# Side-chain substitutions in a minibinder against an Ig-like domain

The target is a bacterial Ig-like domain-containing protein from *Aliicoccus persicus*.

Target sequence: MIKIIVLLLLATGVYGNDTDEGGEVNIEDDVVEDIDVDNEYIEVELEESVVGTDAEGITFTVINNHESSNLQGGAPYTLEYYDGEQWEDITPFDVFVMIAYIIEPGGSHEFTHIIRGEGEASLAPGDYRIIKIFSIADENGESESVEVIVPFEVVTE

Starting binder sequence: QKIKVSLDEEQLKALDKKLPEKKPKGGNELEYLRDFLSRQLGDDYSDEEIDEMAEQLENQIEEYRKQ

Structure prediction before any mutation:
Amino acid sequence: MIKIIVLLLLATGVYGNDTDEGGEVNIEDDVVEDIDVDNEYIEVELEESVVGTDAEGITFTVINNHESSNLQGGAPYTLEYYDGEQWEDITPFDVFVMIAYIIEPGGSHEFTHIIRGEGEASLAPGDYRIIKIFSIADENGESESVEVIVPFEVVTE
Amino acid sequence: QKIKVSLDEEQLKALDKKLPEKKPKGGNELEYLRDFLSRQLGDDYSDEEIDEMAEQLENQIEEYRKQ
């Protein structure tokens, strides 16, 4: 009973010819492909990467997959707009409160950051990104920066 | 358990410049600080927690002004 592995799938010649160019390989491109995180333990999810000009904020979830280290963040973030040549800092705050967010090992937190300044009615269409810095202890117990970049697009409807 | 929010002296100076000028003390300033905190912290905190933080910032600004 312990040894017969059914090799029926060896007749998967079916598989060879059809996978070409078909490219159903590229399924639900997800948040991960739009997001840049410079730490292997930290994952970020963004379900809505395209928003309208009336959007007020961007919501993303930060996930700490580290086995033992806390991920620490705060209120600060940077918002940038691409003007066709350079990323322009359009962060809607110039003062951030000093408050700590601790994301424990295996934990997560959902951040919502506003993307419009005080009194602005709408956003210019185009390419945007949020940049948020966290810290986590490395193998020596030293603080290591973690940069999270969350791109999104603003479109007219 | 107790919510704690703070600004350093340079941040207090910058925020003080943005507060409404010719208003009675506590009135429009507290509303401004609540709005500032709600916009910055989103849904992470309840309305009561935001109110408490706004009062803490108001007190810190008052202490800064005494210097």

All structures and effects on binding described here are computed predictions, not measurements.

## 1. Leu15Lys

The Leu15Lys variant is predicted to bind about as well as the starting binder, which remains the parent sequence. Leu15, in the binder's first helix, only grazes target Val95, and lysine finds no lasting partner. Binder Leu7 also loses its packing on Val95, so these contacts appear dispensable.

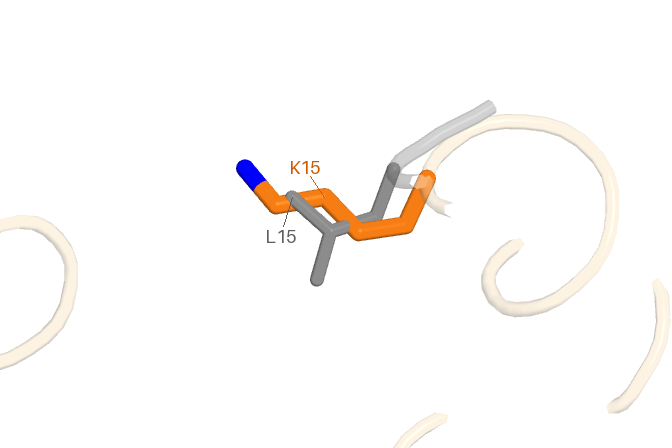
Leu15Lys, with no target residue near enough to draw; close-ups show old side chains in gray, new ones in orange and target residues in blue. Throughout, dashed lines are the polar contacts of just the one model drawn; the text goes by what most predictions agree on, which may be fewer bonds.

## 2. Leu15Arg/Arg39His

Checked in silico, Leu15Arg/Arg39His looks like a large downgrade and is discarded. No reliable bound structure emerges. In the parent sequence, Arg39 of the second helix packs against target Phe93 and Ile114, which the shorter histidine may struggle to reach. Since position 15 tolerates a positive charge in design 1, Arg39His is the likelier cause, although it is not isolated.

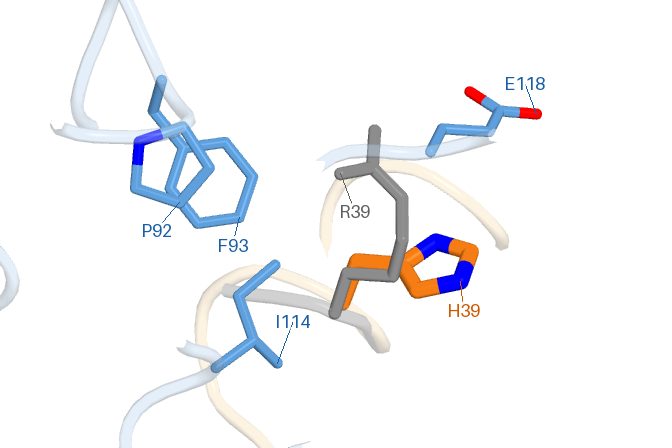
Arg39His beside target Pro92, Phe93, Ile114 and Glu118.

## 3. Leu41Val

Applied to the parent sequence, Leu41Val is predicted to disfavor binding and is not kept. Leucine, in the second helix, rests on target Val97, whereas valine rests on Ile99. Binder Asp43 gains a hydrogen bond to target Thr112, but binder Gln40 loses contact with target Ala75. The shorter, β-branched side chain may seat the helix less well.

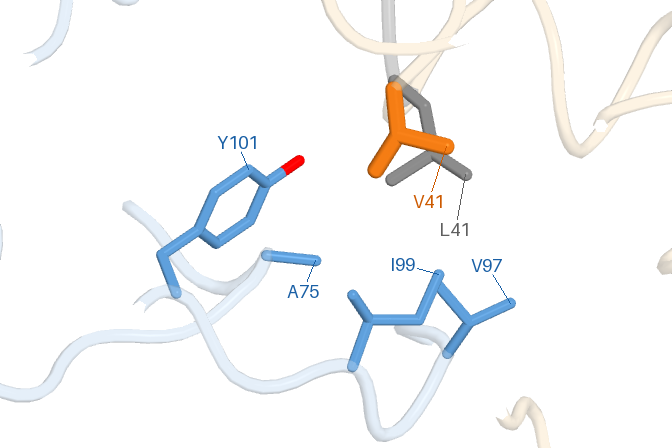
Leu41Val among target Ala75, Val97, Ile99 and Tyr101.

## 4. Ala14Lys

If Ala14Lys is made, predicted binding goes up, and this design becomes the parent sequence. Alanine, in the first helix, scarcely reaches target Val95, while lysine packs against it. The methylene groups of lysine offer a nonpolar surface, and its charge may also suit the neighboring target Asp94, although no salt bridge appears in this design.

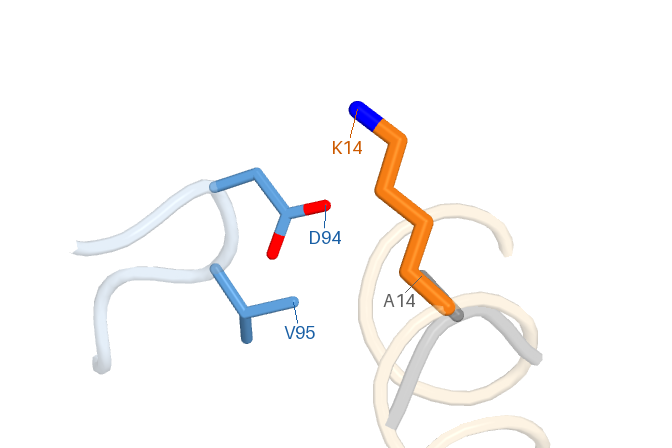
Ala14Lys beside target Asp94 and Val95.

## 5. Gln11Lys

With Gln11Lys, predicted binding goes down, so the parent sequence stands. Gln11, in the loop before the first helix, packs on target Val95 and hydrogen-bonds to the backbone of Phe96. Lysine keeps only the packing. The missing hydrogen bond plausibly matters in this background, even though binder Leu41 gains contact with target Ile99.

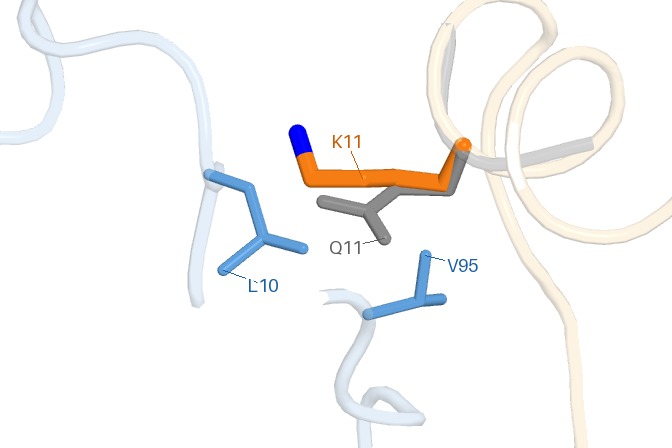
Gln11Lys near target Leu10 and Val95, with the old binder superimposed on the new pose.

## 6. Phe36Ile

The Phe36Ile variant is predicted to bind far more weakly and is dropped. From the second helix, the phenyl ring spans target Phe93, Val95 and Val97. Isoleucine merely brushes Phe93, and binder Gln40 again loses target Ala75. Binder Leu37 and Leu41 pick up target Val97 and Ile99, respectively, but do not make up the difference. This hydrophobic patch seems to need the reach and flat face of a ring.

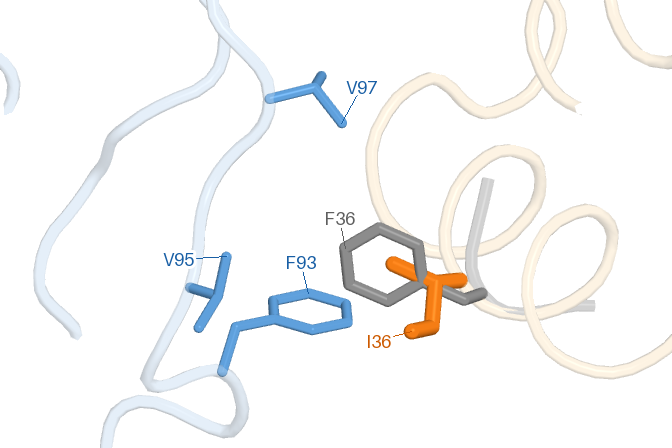
Phe36Ile against target Phe93, Val95 and Val97.

## 7. Asp8Ala/Gln11Val/Arg39Lys/Tyr45Asn

In silico, Asp8Ala/Gln11Val/Arg39Lys/Tyr45Asn looks like a severe downgrade and is rejected. The binder cannot be placed with confidence. Asp8 has only a marginal contact with target Met98, but the other substitutions remove the Gln11 amide that bonds to target Phe96, the arginine lying on target Phe93, Ile114 and Glu118, and the Tyr45 ring on target Ile99. Their separate effects cannot be resolved.

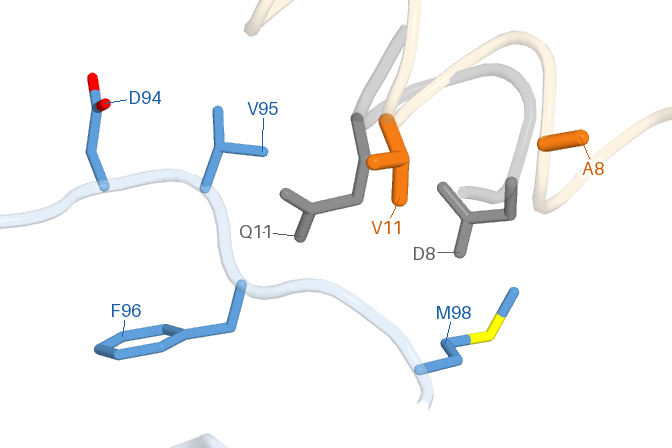
Gln11Val and Asp8Ala modeled on the parent's pose, near target Asp94, Val95, Phe96 and Met98.

## 8. Asp8Pro/Leu15Met

Introduced into the parent sequence, Asp8Pro/Leu15Met is predicted to favor binding, and both substitutions are carried forward. Two glancing contacts become firm ones: Pro8, in the N-terminal loop, packs on target Met98, and Met15 on target Val95. Binder Lys14 now packs on target Asp94 and hydrogen-bonds to its backbone, while binder Leu41 gains Ile99 and Leu7 leaves Val95. Proline may stiffen the loop and flexible methionine may fit better, but neither can be credited alone.

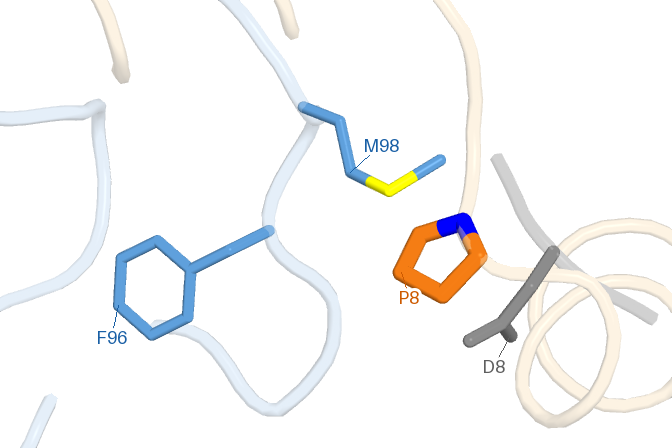
Asp8Pro beside target Phe96 and Met98.

## 9. Gly42Lys

If Gly42Lys is made, predicted binding stays put, and the substitution is not retained. Glycine, just after the second helix, hardly meets target Thr112, while lysine packs on Thr112 and Ile114. The added contact may be offset by the loss of glycine's conformational freedom in the loop.

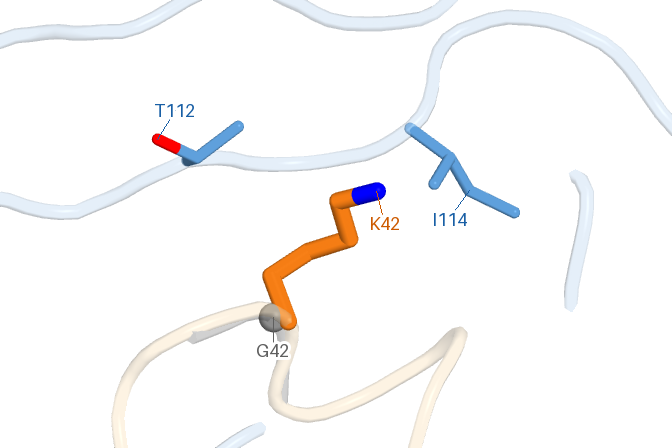
Gly42Lys beside target Thr112 and Ile114.

## 10. Ser6Phe/Gln11Ile/Arg39Lys/Leu41Met

With Ser6Phe/Gln11Ile/Arg39Lys/Leu41Met, predicted binding falls steeply, and the parent sequence is kept. No dependable complex is obtained. All the replaced residues touch the target in the parent: Ser6 pairs with the Met98 backbone, Gln11 bonds to Phe96, Arg39 lies on Phe93 and Ile114, and Leu41 on Ile99. As in design 7, keeping a positive charge at position 39 is not enough to preserve the pose amid other changes.

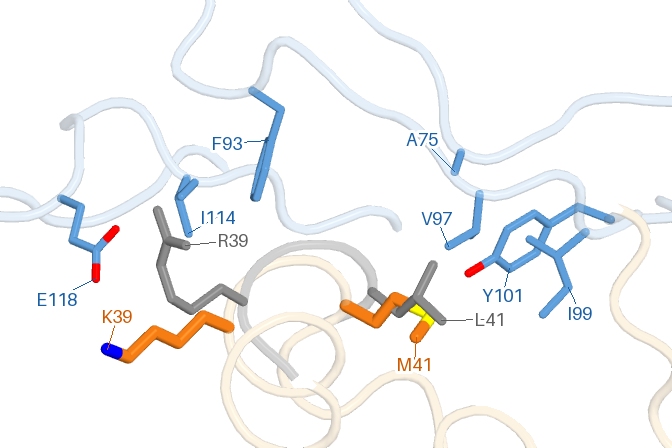
Arg39Lys and Leu41Met modeled on the parent's pose, with target residues including Phe93, Val97, Ile99 and Ile114.

## 11. Asp47Glu

The Asp47Glu variant is predicted to bind about the same and is not adopted. Position 47 lies in the third helix, where neither acid makes a persistent contact with the target. A conservative change away from the interface has little to alter.

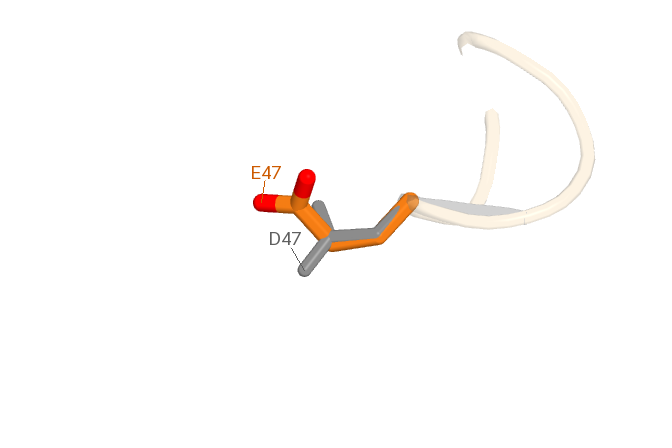
Asp47Glu, with the old binder superimposed on the new pose and no target residue in range.

## 12. Pro20Gln

Assessed computationally, Pro20Gln looks like an upgrade and becomes the parent sequence. Neither residue has a stable target contact, so the contacts do not explain the gain. Proline lacks the backbone NH used in helical hydrogen bonding, and replacing it may steady the first helix.

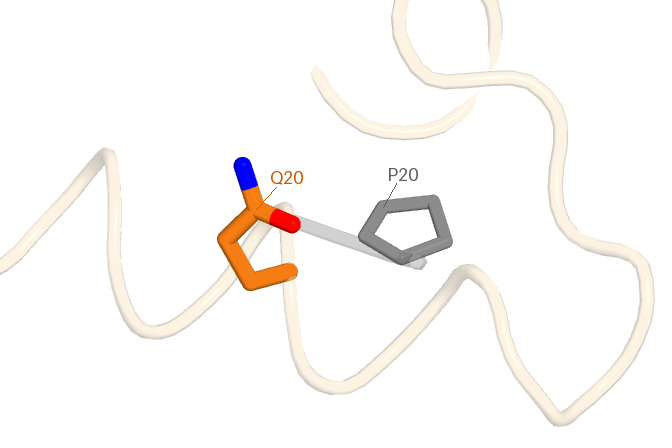
Pro20Gln, with the old binder superimposed on the new pose and no target residue nearby.

## 13. Ser6Leu/Phe36Leu/Arg39Asn/Leu41Ile

Applied to the parent sequence, Ser6Leu/Phe36Leu/Arg39Asn/Leu41Ile is predicted to disfavor binding strongly and is discarded. The bound arrangement becomes uncertain. The second helix loses its aromatic ring at 36 and its long side chain at 39, both of which cover target Phe93, and gains a β-branch at 41. The result agrees with designs 3 and 6, but no single substitution, including that at Ser6, can be blamed.

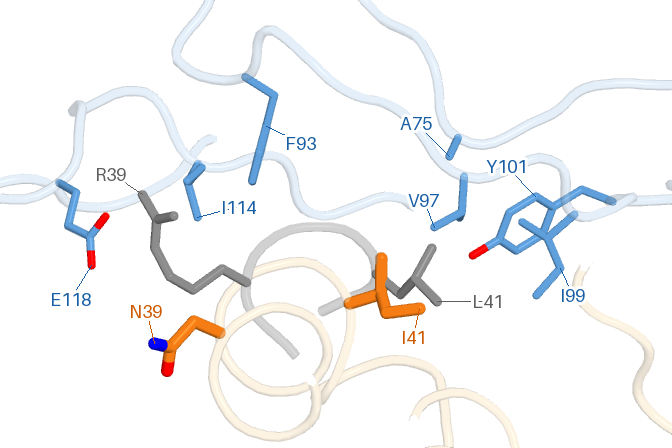
Arg39Asn and Leu41Ile modeled on the parent's pose, with target residues including Phe93, Val97, Ile99 and Ile114.

## 14. Gly42Lys/Glu58Lys

If Gly42Lys/Glu58Lys is made, predicted binding hardly moves, and neither substitution is kept. Lys42 again packs on target Thr112 and Ile114, while position 58 in the third helix stays clear of the target with either charge. Extra positive charge does not automatically help, even against this acidic protein.

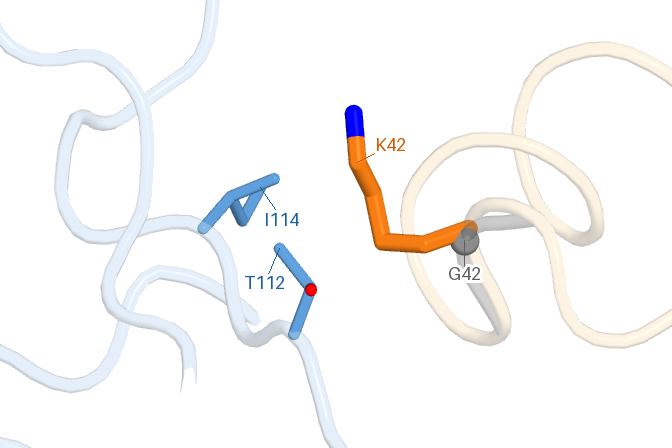
Gly42Lys beside target Thr112 and Ile114, with the old binder superimposed on the new pose.

## 15. Gln11Thr/Lys18Leu/Arg39Pro/Asp44Arg

With Gln11Thr/Lys18Leu/Arg39Pro/Asp44Arg, predicted binding drops sharply, and the design is set aside. It yields no trustworthy pose. In the parent sequence, Gln11 bonds to target Phe96, Lys18 forms a salt bridge with target Asp94, and Asp44 hydrogen-bonds to target Tyr101 and His109. The design replaces all these polar groups and puts a proline in the second helix, any of which could contribute.

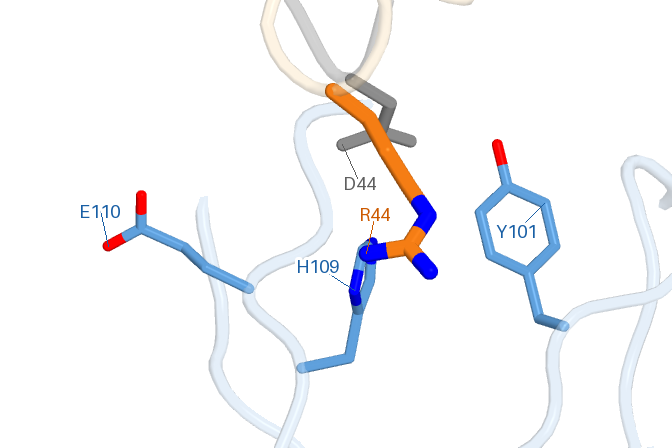
Asp44Arg modeled on the parent's pose, near target Tyr101, His109 and Glu110.

## 16. Phe36Tyr

The Phe36Tyr variant is predicted to bind less well, so phenylalanine stays. Tyrosine still packs on target Phe93 and Val95 and adds a hydrogen bond to the Val95 backbone, but it gives up Val97. Binder Gln11 loses its hold on Val95 and Phe96, and binder Lys14 its bond to the Asp94 backbone, although binder Leu7 and Leu41 gain packing. Accommodating the hydroxyl apparently costs more than it returns.

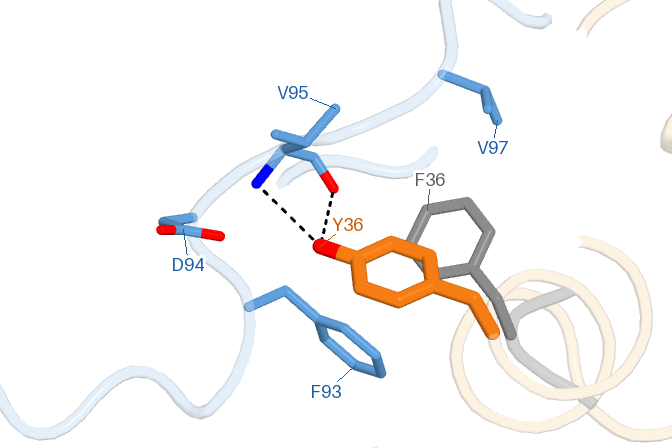
Phe36Tyr among target Phe93, Asp94, Val95 and Val97.

## 17. Ile3Pro/Glu10Asp/Gln11Lys/Pro24Lys

Checked in silico, Ile3Pro/Glu10Asp/Gln11Lys/Pro24Lys looks like an upgrade and becomes the parent sequence. Pro3 gives up the packing of isoleucine on target Ile99, binder Leu7 loses Val97, and Lys11 keeps Val95 but not the Phe96 hydrogen bond. Positions 10 and 24 make no lasting target contact. Meanwhile, binder Lys14 exchanges its backbone hydrogen bond for a salt bridge with target Asp94.

That salt bridge, or the removal of another proline from the first helix, may outweigh the losses. Gln11Lys alone is unfavorable in design 5, so it is either carried by the other substitutions or better suited to this background.

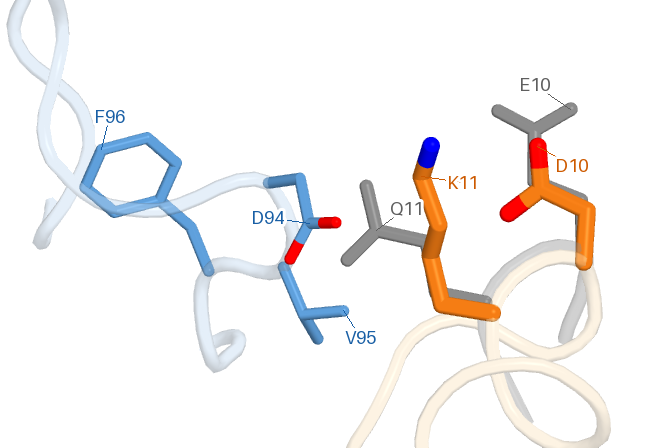
Gln11Lys and Glu10Asp near target Asp94, Val95 and Phe96.

## 18. Leu7Ile/Lys11Leu

Applied to the parent sequence, Leu7Ile/Lys11Leu is predicted to be neutral and is not retained. Position 7 touches the target only lightly with either residue, and Leu11 packs on target Val95 as lysine does. The salt bridge from binder Lys14 to target Asp94 disappears without a net penalty, which cautions against crediting it with the previous gain.

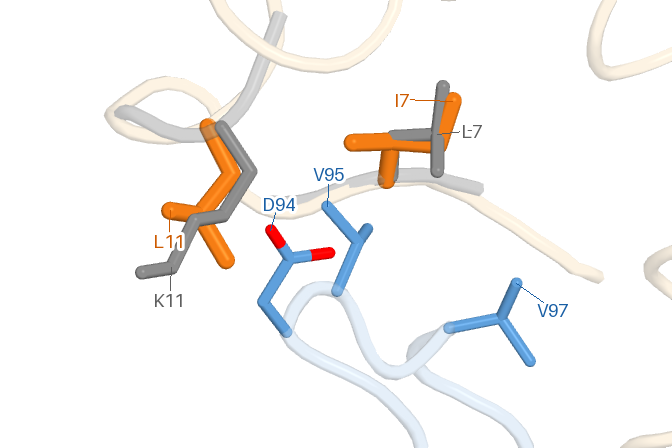
Lys11Leu and Leu7Ile near target Asp94, Val95 and Val97.

## 19. Ser6Pro

If Ser6Pro is made, predicted binding goes down, and serine is kept. This loop position retains its backbone hydrogen bond with target Met98 and adds packing on that residue, while binder Leu7 regains target Val97. The contacts therefore do not account for the decline, though proline may constrain the loop unfavorably.

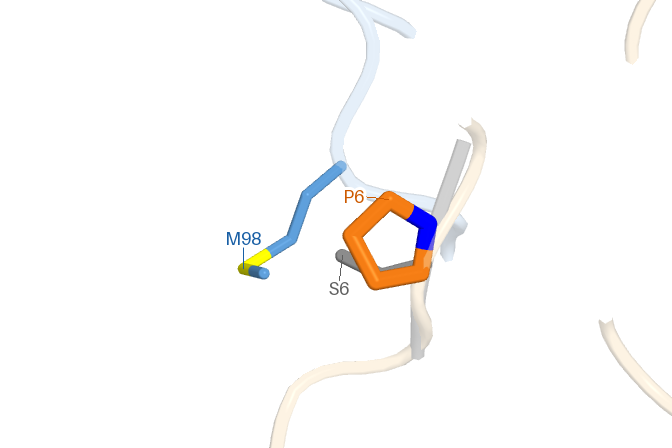
Ser6Pro beside target Met98.

## What the target wants from a binder

Design 17 is the best overall, with a confidently modeled interface and far better predicted binding than the starting binder. It carries Ile3Pro/Asp8Pro/Glu10Asp/Gln11Lys/Ala14Lys/Leu15Met/Pro20Gln/Pro24Lys.

Final binder sequence: QKPKVSLPEDKLKKMDKKLQEKKKKGGNELEYLRDFLSRQLGDDYSDEEIDEMAEQLENQIEEYRKQ

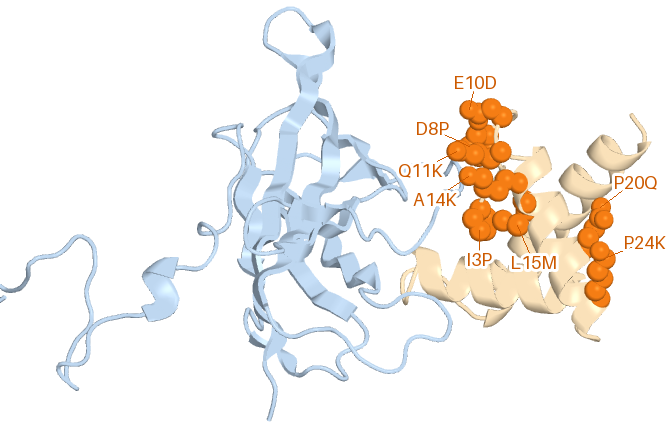
The final complex, with the target in pale blue, the binder in pale orange and side chains that differ from the start as orange spheres.

The predictions favor a binder that covers the largely hydrophobic target loop from Phe93 to Ile99. The binder's second helix supplies the center: phenylalanine at 36 over Phe93, Val95 and Val97, leucine at 41 on Ile99, and arginine at 39 across Phe93, Ile114 and Glu118. Every design that replaces Arg39 loses its pose, although each has other substitutions too. Binder Gln40, never varied, hydrogen-bonds to the backbone of target Val95 and Val97.

Around this center, the predictions favor long side chains at binder positions 11, 14 and 15 against target Val95, with Lys14 and Lys18 meeting target Asp94. Binder Ser6 and Pro8 engage target Met98, Val5 and Tyr45 cover Ile99, and Asp44 bonds to Tyr101 and His109. Replacing prolines in the first helix also appears helpful, most clearly at position 20.

The predictions argue against isoleucine or tyrosine at binder position 36, valine at 41, proline at 6, and replacing several central contact residues at once. Added contact at position 42 and the substitutions tried in the third helix bring no predicted benefit.